Mutating a minibinder against calmodulin

The target is calmodulin: MAEHLSEEQIAEFKEAFSLFDKDGDGSITTKELGTVMRSLGQNPTEAELQDMVNEIDADGDGTIDFPEFLTMMARKMKDTDSEEEIKEAFRVFDKDGNGFISAAELRHVMTNLGEKLSDQEVEEMIREADTDGDGQINYDEFVRMMMSK

The starting minibinder: SRRRRRRRIIRRLWRALVFAVRMRRPYRRLRAEPGGDPEEAASYLLGFVTALLIIERLRRRLQ

The predicted pose of the binder on its target:
């Protein structure tokens, strides 16, 4: 049940689902999961792919439909929406523990996730949160951005 | 307006990034633990990959 997701969040997950469901039949197979995950630089085992389907697939047909996918994503989102979870995320970015996220720290985290940001992307992301204009993001700015409507 | 749309995309990119960060740690922890539930770990991996797809889509919209 996706009762805590905004319409915007639902649309984002539907777009992601469509990228897994390449033939558009409304179902994601382990093959489609594996293909997409490998394109993103992940290397799941066949057992891991089967475990994903087993965890989500309530009716046991061996595939994931969109309602099942959305229900799982909503559960994961609910687990991470608290202010305590936002603080933990900030600590991942603020490796020095100095209370700020720099452009270098943002780039470092994204690289560790397998995403190589351009200089322009880093600048835009920092600027969106940085109300002081000093090129860094403090905790209050981060929380405000994460919890804004 | 185009400026308002771009700012919205950047905020979504931040949220997708934070979601990815939040999914990766439990996945790694559960995978490393001797008694870790493999289906629970796999659900975090799926969340992580979903976040990466959203990030890539949003990045394309910024170009």
């Amino acid at each position: 049940m996706a009762e805590h997701l905004s319409e915007e969040q639902i649309a984002e997950f539907k777009e992601a689902f469509s990228l897994f469901d390449k033939d558009g039949d409304g179902s994601i197979t382990t093959k489609e999961l594996g293909t997409v995950m490998r394109s993103l630089g992940q290397n799941p085992t066949e057992a891991e792919l089967q475990d994903m389907v087993n965890e989500i697939d309530a009716d046991g047909d061996g595939t994931i439909d969109f309602p099942e996918f959305l229900t799982m994503m909503a559960r994961k989102m609910k687990d991470t929406d608290s202010e305590e979870e936002i603080k933990e995320a900030f600590r991942v970015f603020d490796k020095d523990g100095n209370g700020f996220i720099s452009a270098a720290e943002l780039r470092h985290v994204m690289t560790n996730l397998g995403e190589k940001l351009s200089d322009q992307e880093v600048e835009e992301m920092i600027r969106e949160a940085d109300t002081d204009g000093d090129g860094q993001i403090n905790y209050d700015e981060f929380v405000r951005m994460m919890m804004s409507k | 307006s185009r400026r308002r749309r771009r700012r919205r995309i950047i905020r979504r990119l931040w949220r997708a990034l934070v979601f990815a960060v939040r999914m990766r740690r439990p996945y790694r922890r559960l995978r490393a633990e001797p008694g870790g539930d493999p289906e629970e770990a796999a659900s975090y991996l799926l969340g992580f990959v979903t976040a990466l797809l959203i990030i890539e889509r949003l990045r394309r919209r910024l170009q």

All structures and binding outcomes here come from computation, not experiment.

The first variant changed Arg6 to Gln in the binder's first helix and Arg57 to Glu in its second. Predicted binding stayed about the same. Gln6 gave up a salt bridge to target Glu124, and Glu57 replaced a bridge to target Glu15 with a like-charge pairing. Those bridges seemed dispensable, and the starting design remained the current lead.

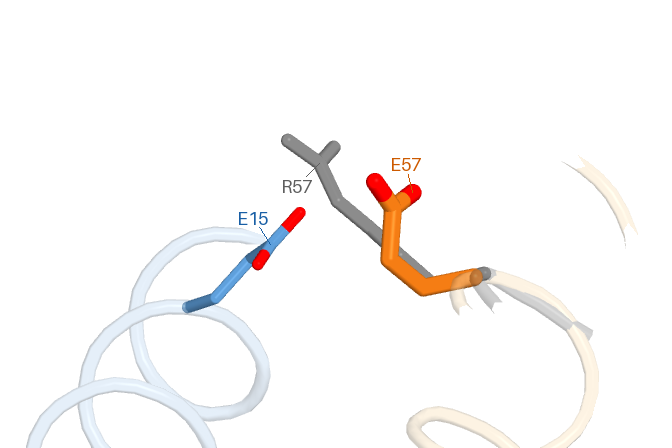
Arg57 to Glu beside target Glu15, with the old side chain gray, the new one orange and target residues blue. In every panel, a dashed line is a polar contact in that particular model; the discussion ignores those that don't recur across predictions.

Next came Arg8 to Glu, Ala20 to Gln, Arg22 to Phe and Leu52 to Glu, a set predicted to be tolerated without real gain. Gln20 hydrogen-bonded to target Glu115, but Glu52 brought a negative charge near that same residue. Phe22 lay against target Thr80, Glu85, Glu88 and Ala89 without arginine's salt bridge, and Glu8 had no stable partner. Gains and losses may have cancelled, and none was kept.

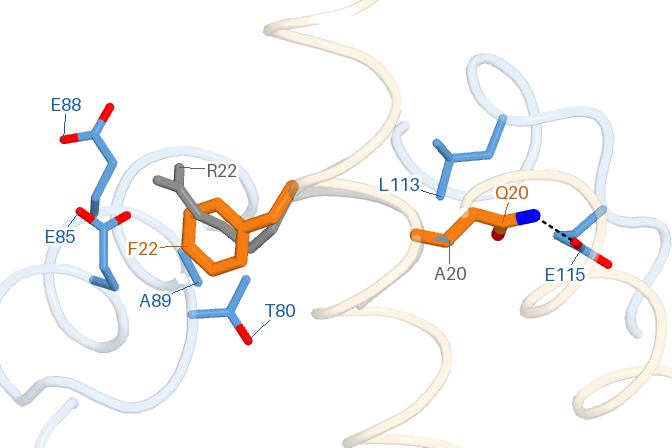
Arg22 to Phe and Ala20 to Gln, with target Thr80, Glu85, Glu88, Ala89, Leu113 and Glu115.

Arg15 to Pro, Arg22 to Leu and Thr50 to Val left the modelled interface about as good as before. Pro15 lost the hydrogen bonds to target Ser148, while Leu22 preserved arginine's packing. Val50, similar in shape to threonine, met the same target Phe13, Phe69 and Met73, suggesting that the hydroxyl mattered little. The current lead stood.

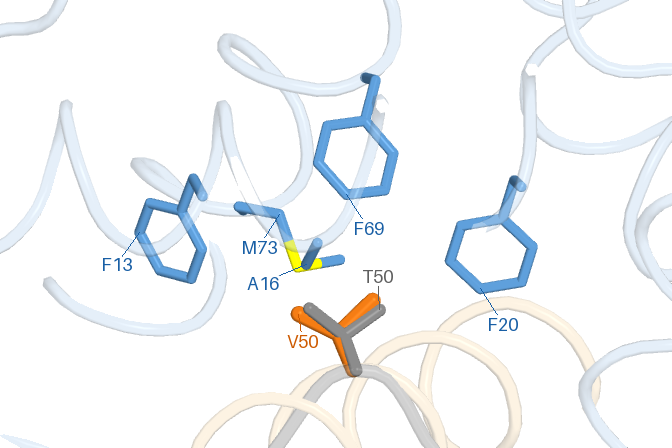
Thr50 to Val among target Phe13, Ala16, Phe20, Phe69 and Met73.

With Arg7 to Leu, Arg24 to Phe and Leu46 to Ile, the modelled interaction got weaker. The arginines' salt bridge to target Glu128 and hydrogen bond to the target Asn112 backbone disappeared. Ile46, which branches closer to the backbone than leucine, traded target Phe20, Phe69 and Met73 for Ile56 and Met72. A poorer fit in this hydrophobic pocket may have contributed.

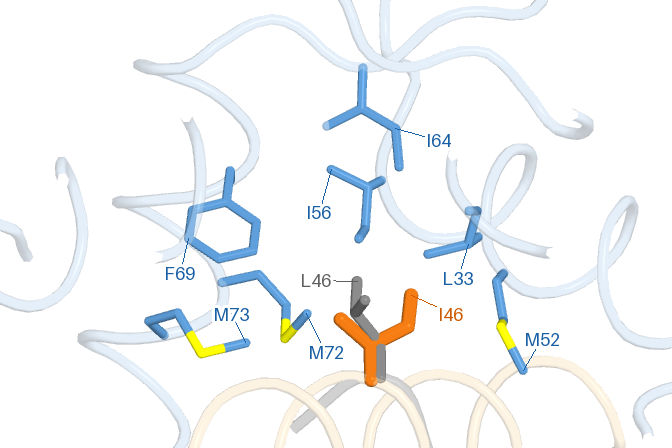
Leu46 to Ile, with target Met52, Ile56, Phe69, Met72 and Met73.

Arg15 to Lys together with Leu17 to Ile was predicted to improve binding. Lys15 kept a hydrogen bond to the target Ser148 backbone and rested against target Met146. Ile17 retained target Phe93 and Met110 and added Met125. Flexible methionines adapt well to nonpolar side chains, so closer packing could explain the gain, though neither mutation was tested alone. This variant became the current lead.

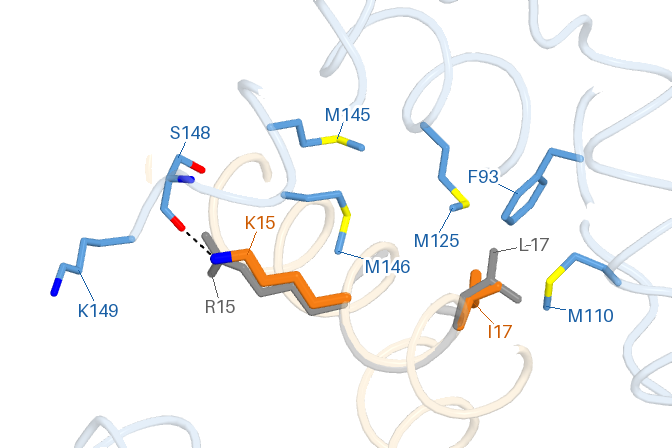
Leu17 to Ile and Arg15 to Lys, with target Phe93, Met110, Met125, Met146 and Ser148.

The combination of Trp14 to Leu and Thr50 to His was predicted to be severely damaging. No reliable bound arrangement emerged, so the new contacts are unknown. Trp14 had filled a pocket of target Phe93, Leu106, Met125, Ile137, Phe142 and Met145 and hydrogen-bonded to the Met125 backbone. Leucine is much smaller and lacks that donor, while histidine may be too bulky and polar for Thr50's greasy site. Either could be responsible.

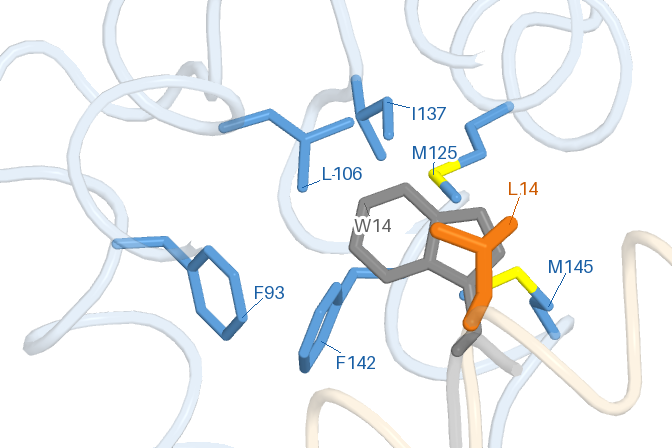
Trp14 to Leu, with target Phe93, Leu106, Met125, Ile137, Phe142 and Met145.

The modelled interface improved with Arg22 to Leu, Glu39 to Arg and Phe48 to His. Glu39 had sat beside target Asp51 and Glu55, and Arg39 offered a complementary charge there while also reaching Asn54. Leu22 extended its packing to target Glu88, whereas His48 only grazed target Gln42 and Leu113. Relief of repulsion is a plausible but unisolated explanation. All three mutations were carried forward.

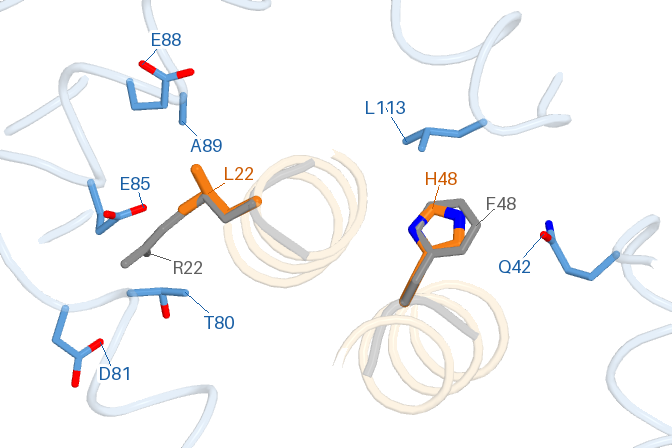
Arg22 to Leu and Phe48 to His, with target Gln42, Thr80, Glu85, Glu88, Ala89 and Leu113.

A variant carrying Arg11 to Lys, Arg39 to Asp and Ile55 to Val was inferior by the score. Asp39 put negative charge back beside target Asp51 and Glu55, consistent with that patch disfavoring acids. However, Lys11 also exchanged a salt bridge to target Glu128 for a hydrogen bond to Ser148. Val55 still touched target Glu115. The current lead was unchanged.

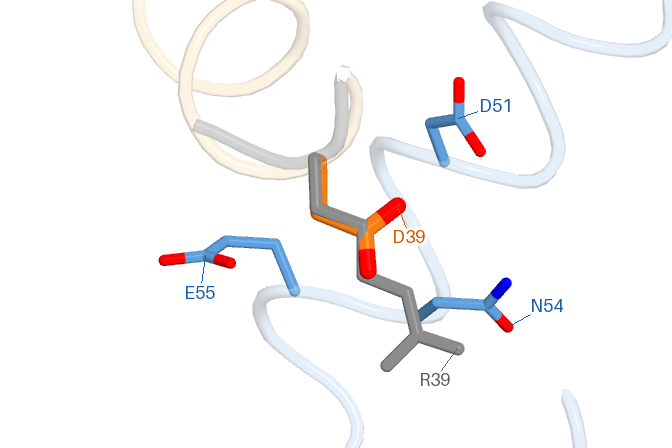
Arg39 to Asp near target Asp51, Asn54 and Glu55.

Changing Arg24 to Gln, Ile54 to Leu and Glu56 to Gln made little difference to predicted binding. Gln24 lost the hydrogen bond to the target Asn112 backbone, while Gln56 turned a like-charge encounter with target Glu115 into a hydrogen bond, perhaps an even trade. Leu54 covered target Glu12 and Phe13 as isoleucine had. These mutations were set aside.

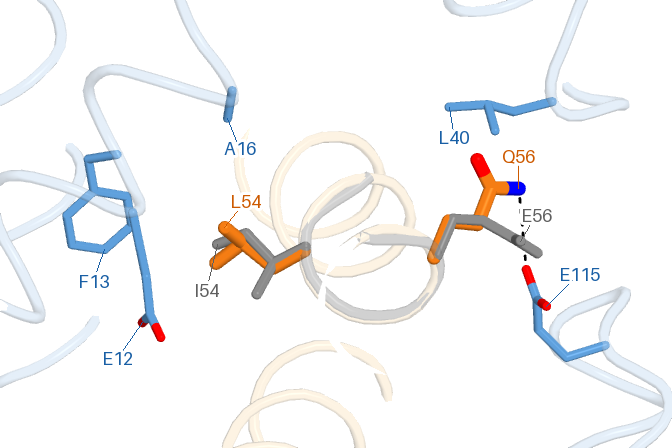
Ile54 to Leu and Glu56 to Gln, with target Glu12, Phe13 and Glu115.

Lys15 to Arg, His48 to Phe, Ile54 to Arg and Arg57 to Gln made the modelled interaction much weaker. Arg15 added hydrogen bonds and Phe48 leaned on target Leu113, but Gln57 lost its hold on target Glu15 and Leu19. Arg54 formed a salt bridge with target Glu12 while placing a charged side chain against Phe13. Binder Leu46 also lost target Phe69 and Met73, so the second helix may have been seated less well.

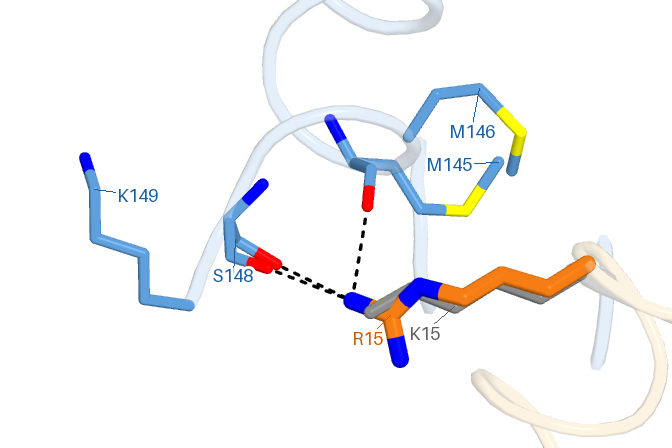
Lys15 to Arg, with target Met145, Met146, Ser148 and Lys149.

Pairing Trp14 to Leu with Tyr27 to Lys was predicted to impair binding greatly. Leu14 reached only target Met125 and Met145, losing the pocket's aromatic residues and the backbone hydrogen bond. Lys27 did not replace tyrosine's hydrogen bond to target Glu48. Both variants containing Leu14 fell sharply, which points to the tryptophan as an anchor, although each carried another mutation.

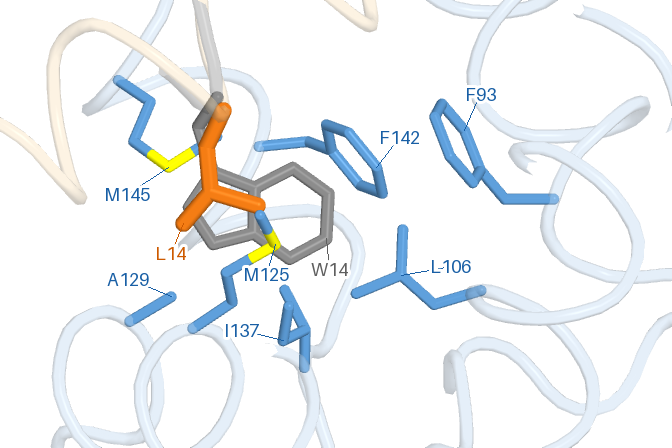
Trp14 to Leu, with target Phe93, Leu106, Met125, Ala129, Ile137, Phe142 and Met145.

When Pro38 to Gln was combined with Leu52 to Phe, the modelled interface deteriorated. Binder position 38 only brushed target Asp51 either way. Phe52 left target Leu40 for Leu113 and Glu115, and binder Ala20 and Ile55 lost their contacts with those two residues. The ring may have crowded its neighbors, though removing proline could also have affected the backbone.

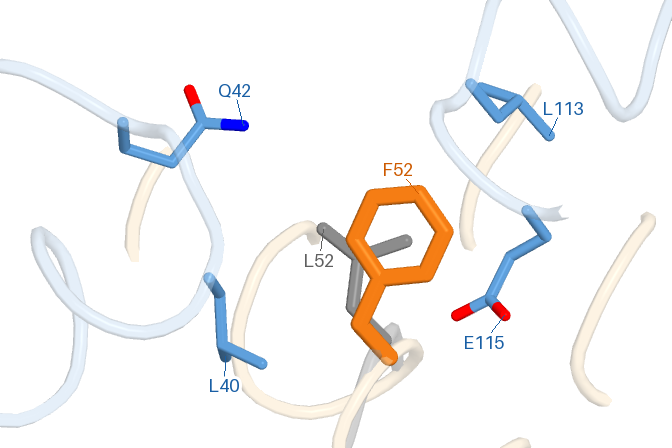
Leu52 to Phe, with target Leu40, Gln42, Leu113 and Glu115.

Predicted binding got weaker with Ile10 to Val, Leu52 to Glu and Arg57 to Lys. The smaller Val10 still met target Glu124, Met125 and Glu128. Glu52 approached the like-charged target Glu115, and Lys57 lost the salt bridge to target Glu15 and the packing against Leu19. Glu52 and loss of that bridge had each appeared in tolerated variants, so the cost may have been cumulative.

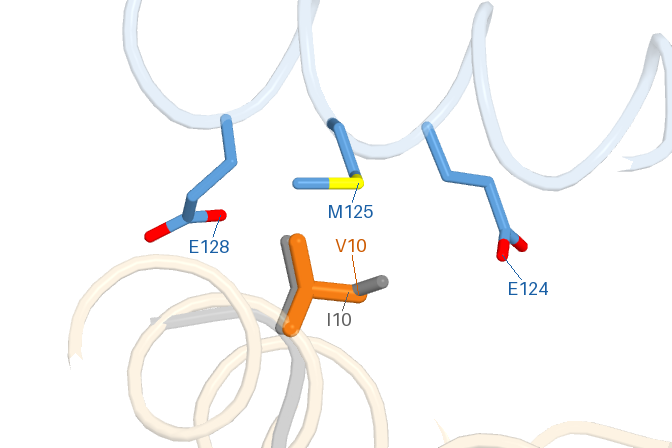
Ile10 to Val, with target Glu124, Met125 and Glu128.

Arg24 to Gln, Gly47 to Arg and Arg59 to Asn together were predicted to be highly damaging. Arg59 had bridged target Glu115 and Glu121, bonded to the Lys116 backbone and lain against Leu117. The shorter, neutral Asn59 managed only a hydrogen bond to Glu115. Arg47 pushed against target Met72, Met73 and Lys76, near the like charge of Arg75. As Gln24 had been tolerated before, the other two mutations were likelier causes.

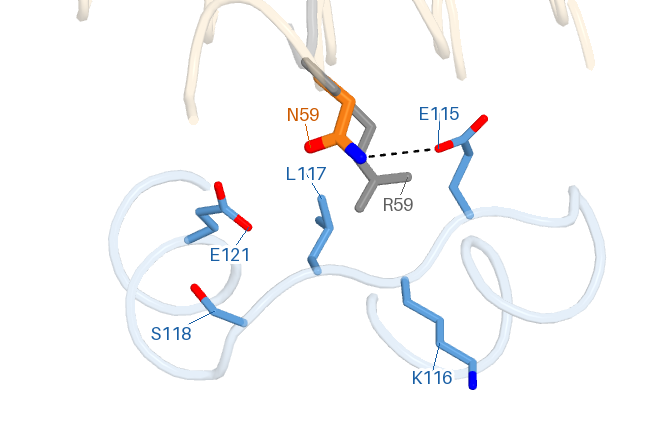
Arg59 to Asn, with target Glu115, Lys116, Leu117, Ser118 and Glu121.

The variant with Pro26 to Arg, Leu46 to Phe, Glu56 to Gln and Arg57 to Ile was superior by the score. Where proline had no stable contact, Arg26 formed salt bridges with target Asp79 and Glu85. Phe46 kept leucine's partners and also reached target Leu33, Ile56, Ile64 and Met72. Gln56 hydrogen-bonded to target Glu115, and Ile57 traded a salt bridge for packing against target Glu15, Ala16 and Leu19. Any of these could have helped, and all four entered the current lead.

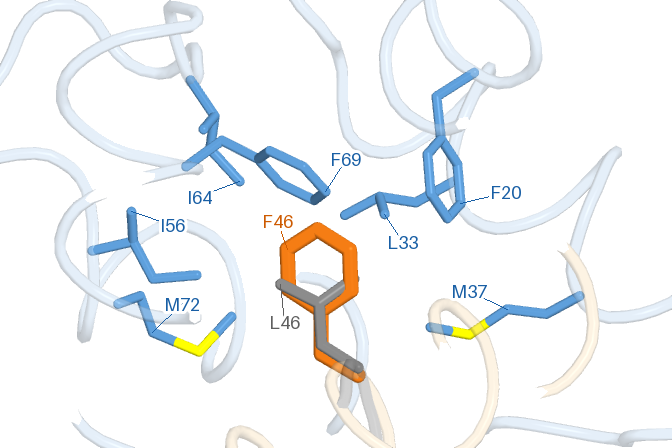
Leu46 to Phe among target Phe20, Leu33, Met37, Ile56, Ile64, Phe69 and Met72.

Arg12 to Asn with Arg24 to Leu was predicted to be tolerated, with no clear change. Asn12 hydrogen-bonded to target Glu8 and Glu12, apparently an adequate substitute for the salt bridge. Leu24 made no lasting contact, again suggesting that the bond to target Asn112 was optional. Neither was adopted.

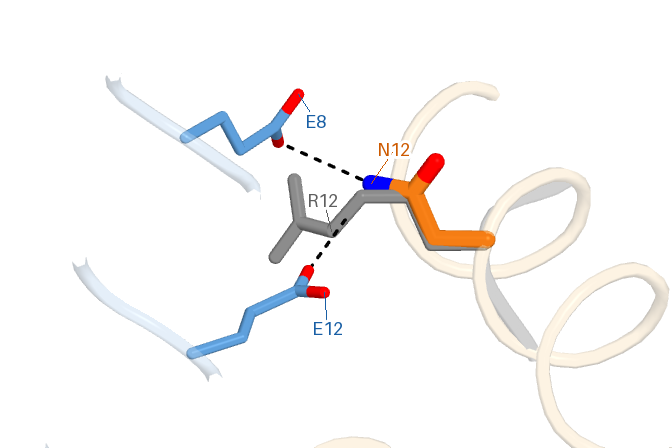
Arg12 to Asn beside target Glu8 and Glu12.

Another variant introduced Leu22 to Phe, Gly47 to Tyr, Leu53 to Phe and Gln56 to Val, and was predicted to impair binding. Phe22 added target Glu88 and Tyr47 met target Met72, Met73 and Lys76. However, Phe53 lost target Ala16, Val56 lost the hydrogen bond to target Glu115, and binder Arg26 let go of target Asp79. The added bulk may have disturbed the fit.

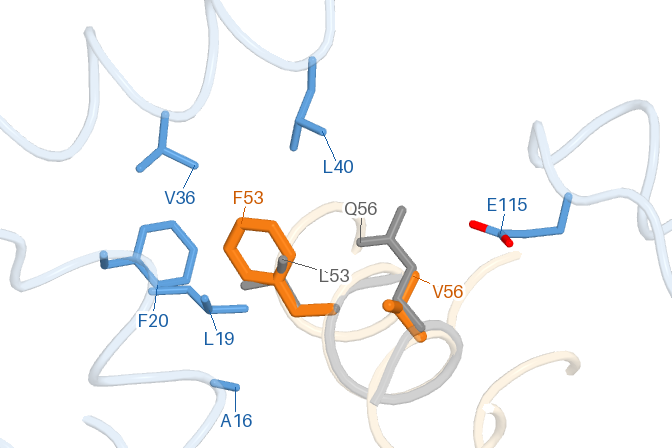
Leu53 to Phe and Gln56 to Val, with target Ala16, Leu19, Phe20, Val36, Leu40 and Glu115.

With Ile10 to Arg, Phe46 to Leu and Ile54 to Leu, the modelled interaction was essentially unchanged. Arg10 kept isoleucine's packing and added a salt bridge to target Glu128, while Leu54 retained its partners. Leu46 withdrew from much of its pocket, including target Leu33, Ile64 and Phe69. Either Arg10 compensated or phenylalanine's extra reach mattered less than it appeared. The current lead stayed.

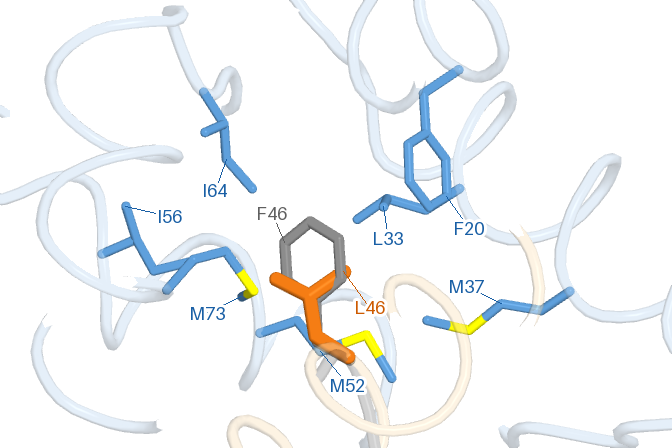
Phe46 to Leu, with target Phe20, Leu33, Met37, Met52, Ile56, Ile64 and Met73.

The best design overall carried Arg15 to Lys, Leu17 to Ile, Arg22 to Leu, Pro26 to Arg, Glu39 to Arg, Leu46 to Phe, Phe48 to His, Glu56 to Gln and Arg57 to Ile. It was far superior to the start by the score, with a confidently predicted interface.

Its sequence: SRRRRRRRIIRRLWKAIVFAVLMRRRYRRLRAEPGGDPREAASYLFGHVTALLIIQILRRRLQ

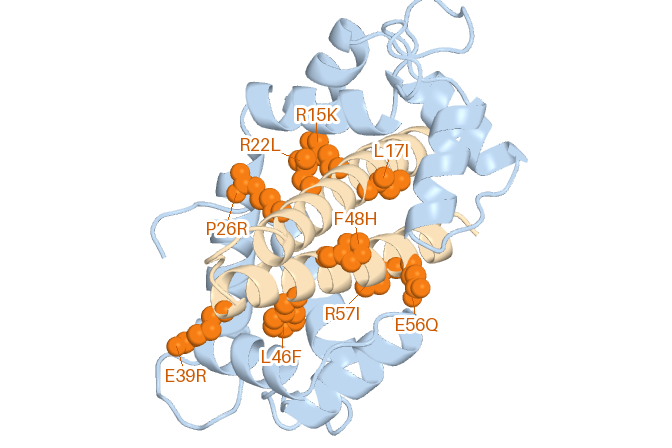
The final complex, with the target pale blue, the binder pale orange and side chains that differ from the start as orange spheres.

The predictions favor a binder that fills two hydrophobic pockets on calmodulin. On the first helix, that means Trp14 in the pocket around target Phe93, Met125 and Phe142, supported by aliphatic Ile17 and Val18. On the second, it means Phe or Leu at 46 near target Phe20 and Met52, with small Thr or Val at 50, leucines at 52 and 53, and Ile or Leu at 54.

Around these pockets, the predictions favor complementing the target's acids: Arg26 near Asp79 and Glu85, Arg39 near Asp51 and Glu55, Arg59 near Glu115 and Glu121, and neutral Gln56 beside Glu115. The starting arginines at binder positions 6, 12, 24 and 57 appear replaceable. They argue against shrinking Trp14 or Arg59, an acid at 39, and extra bulk at 47, 50, 52 or 53. Since every variant combined mutations, each single-position preference remains an inference.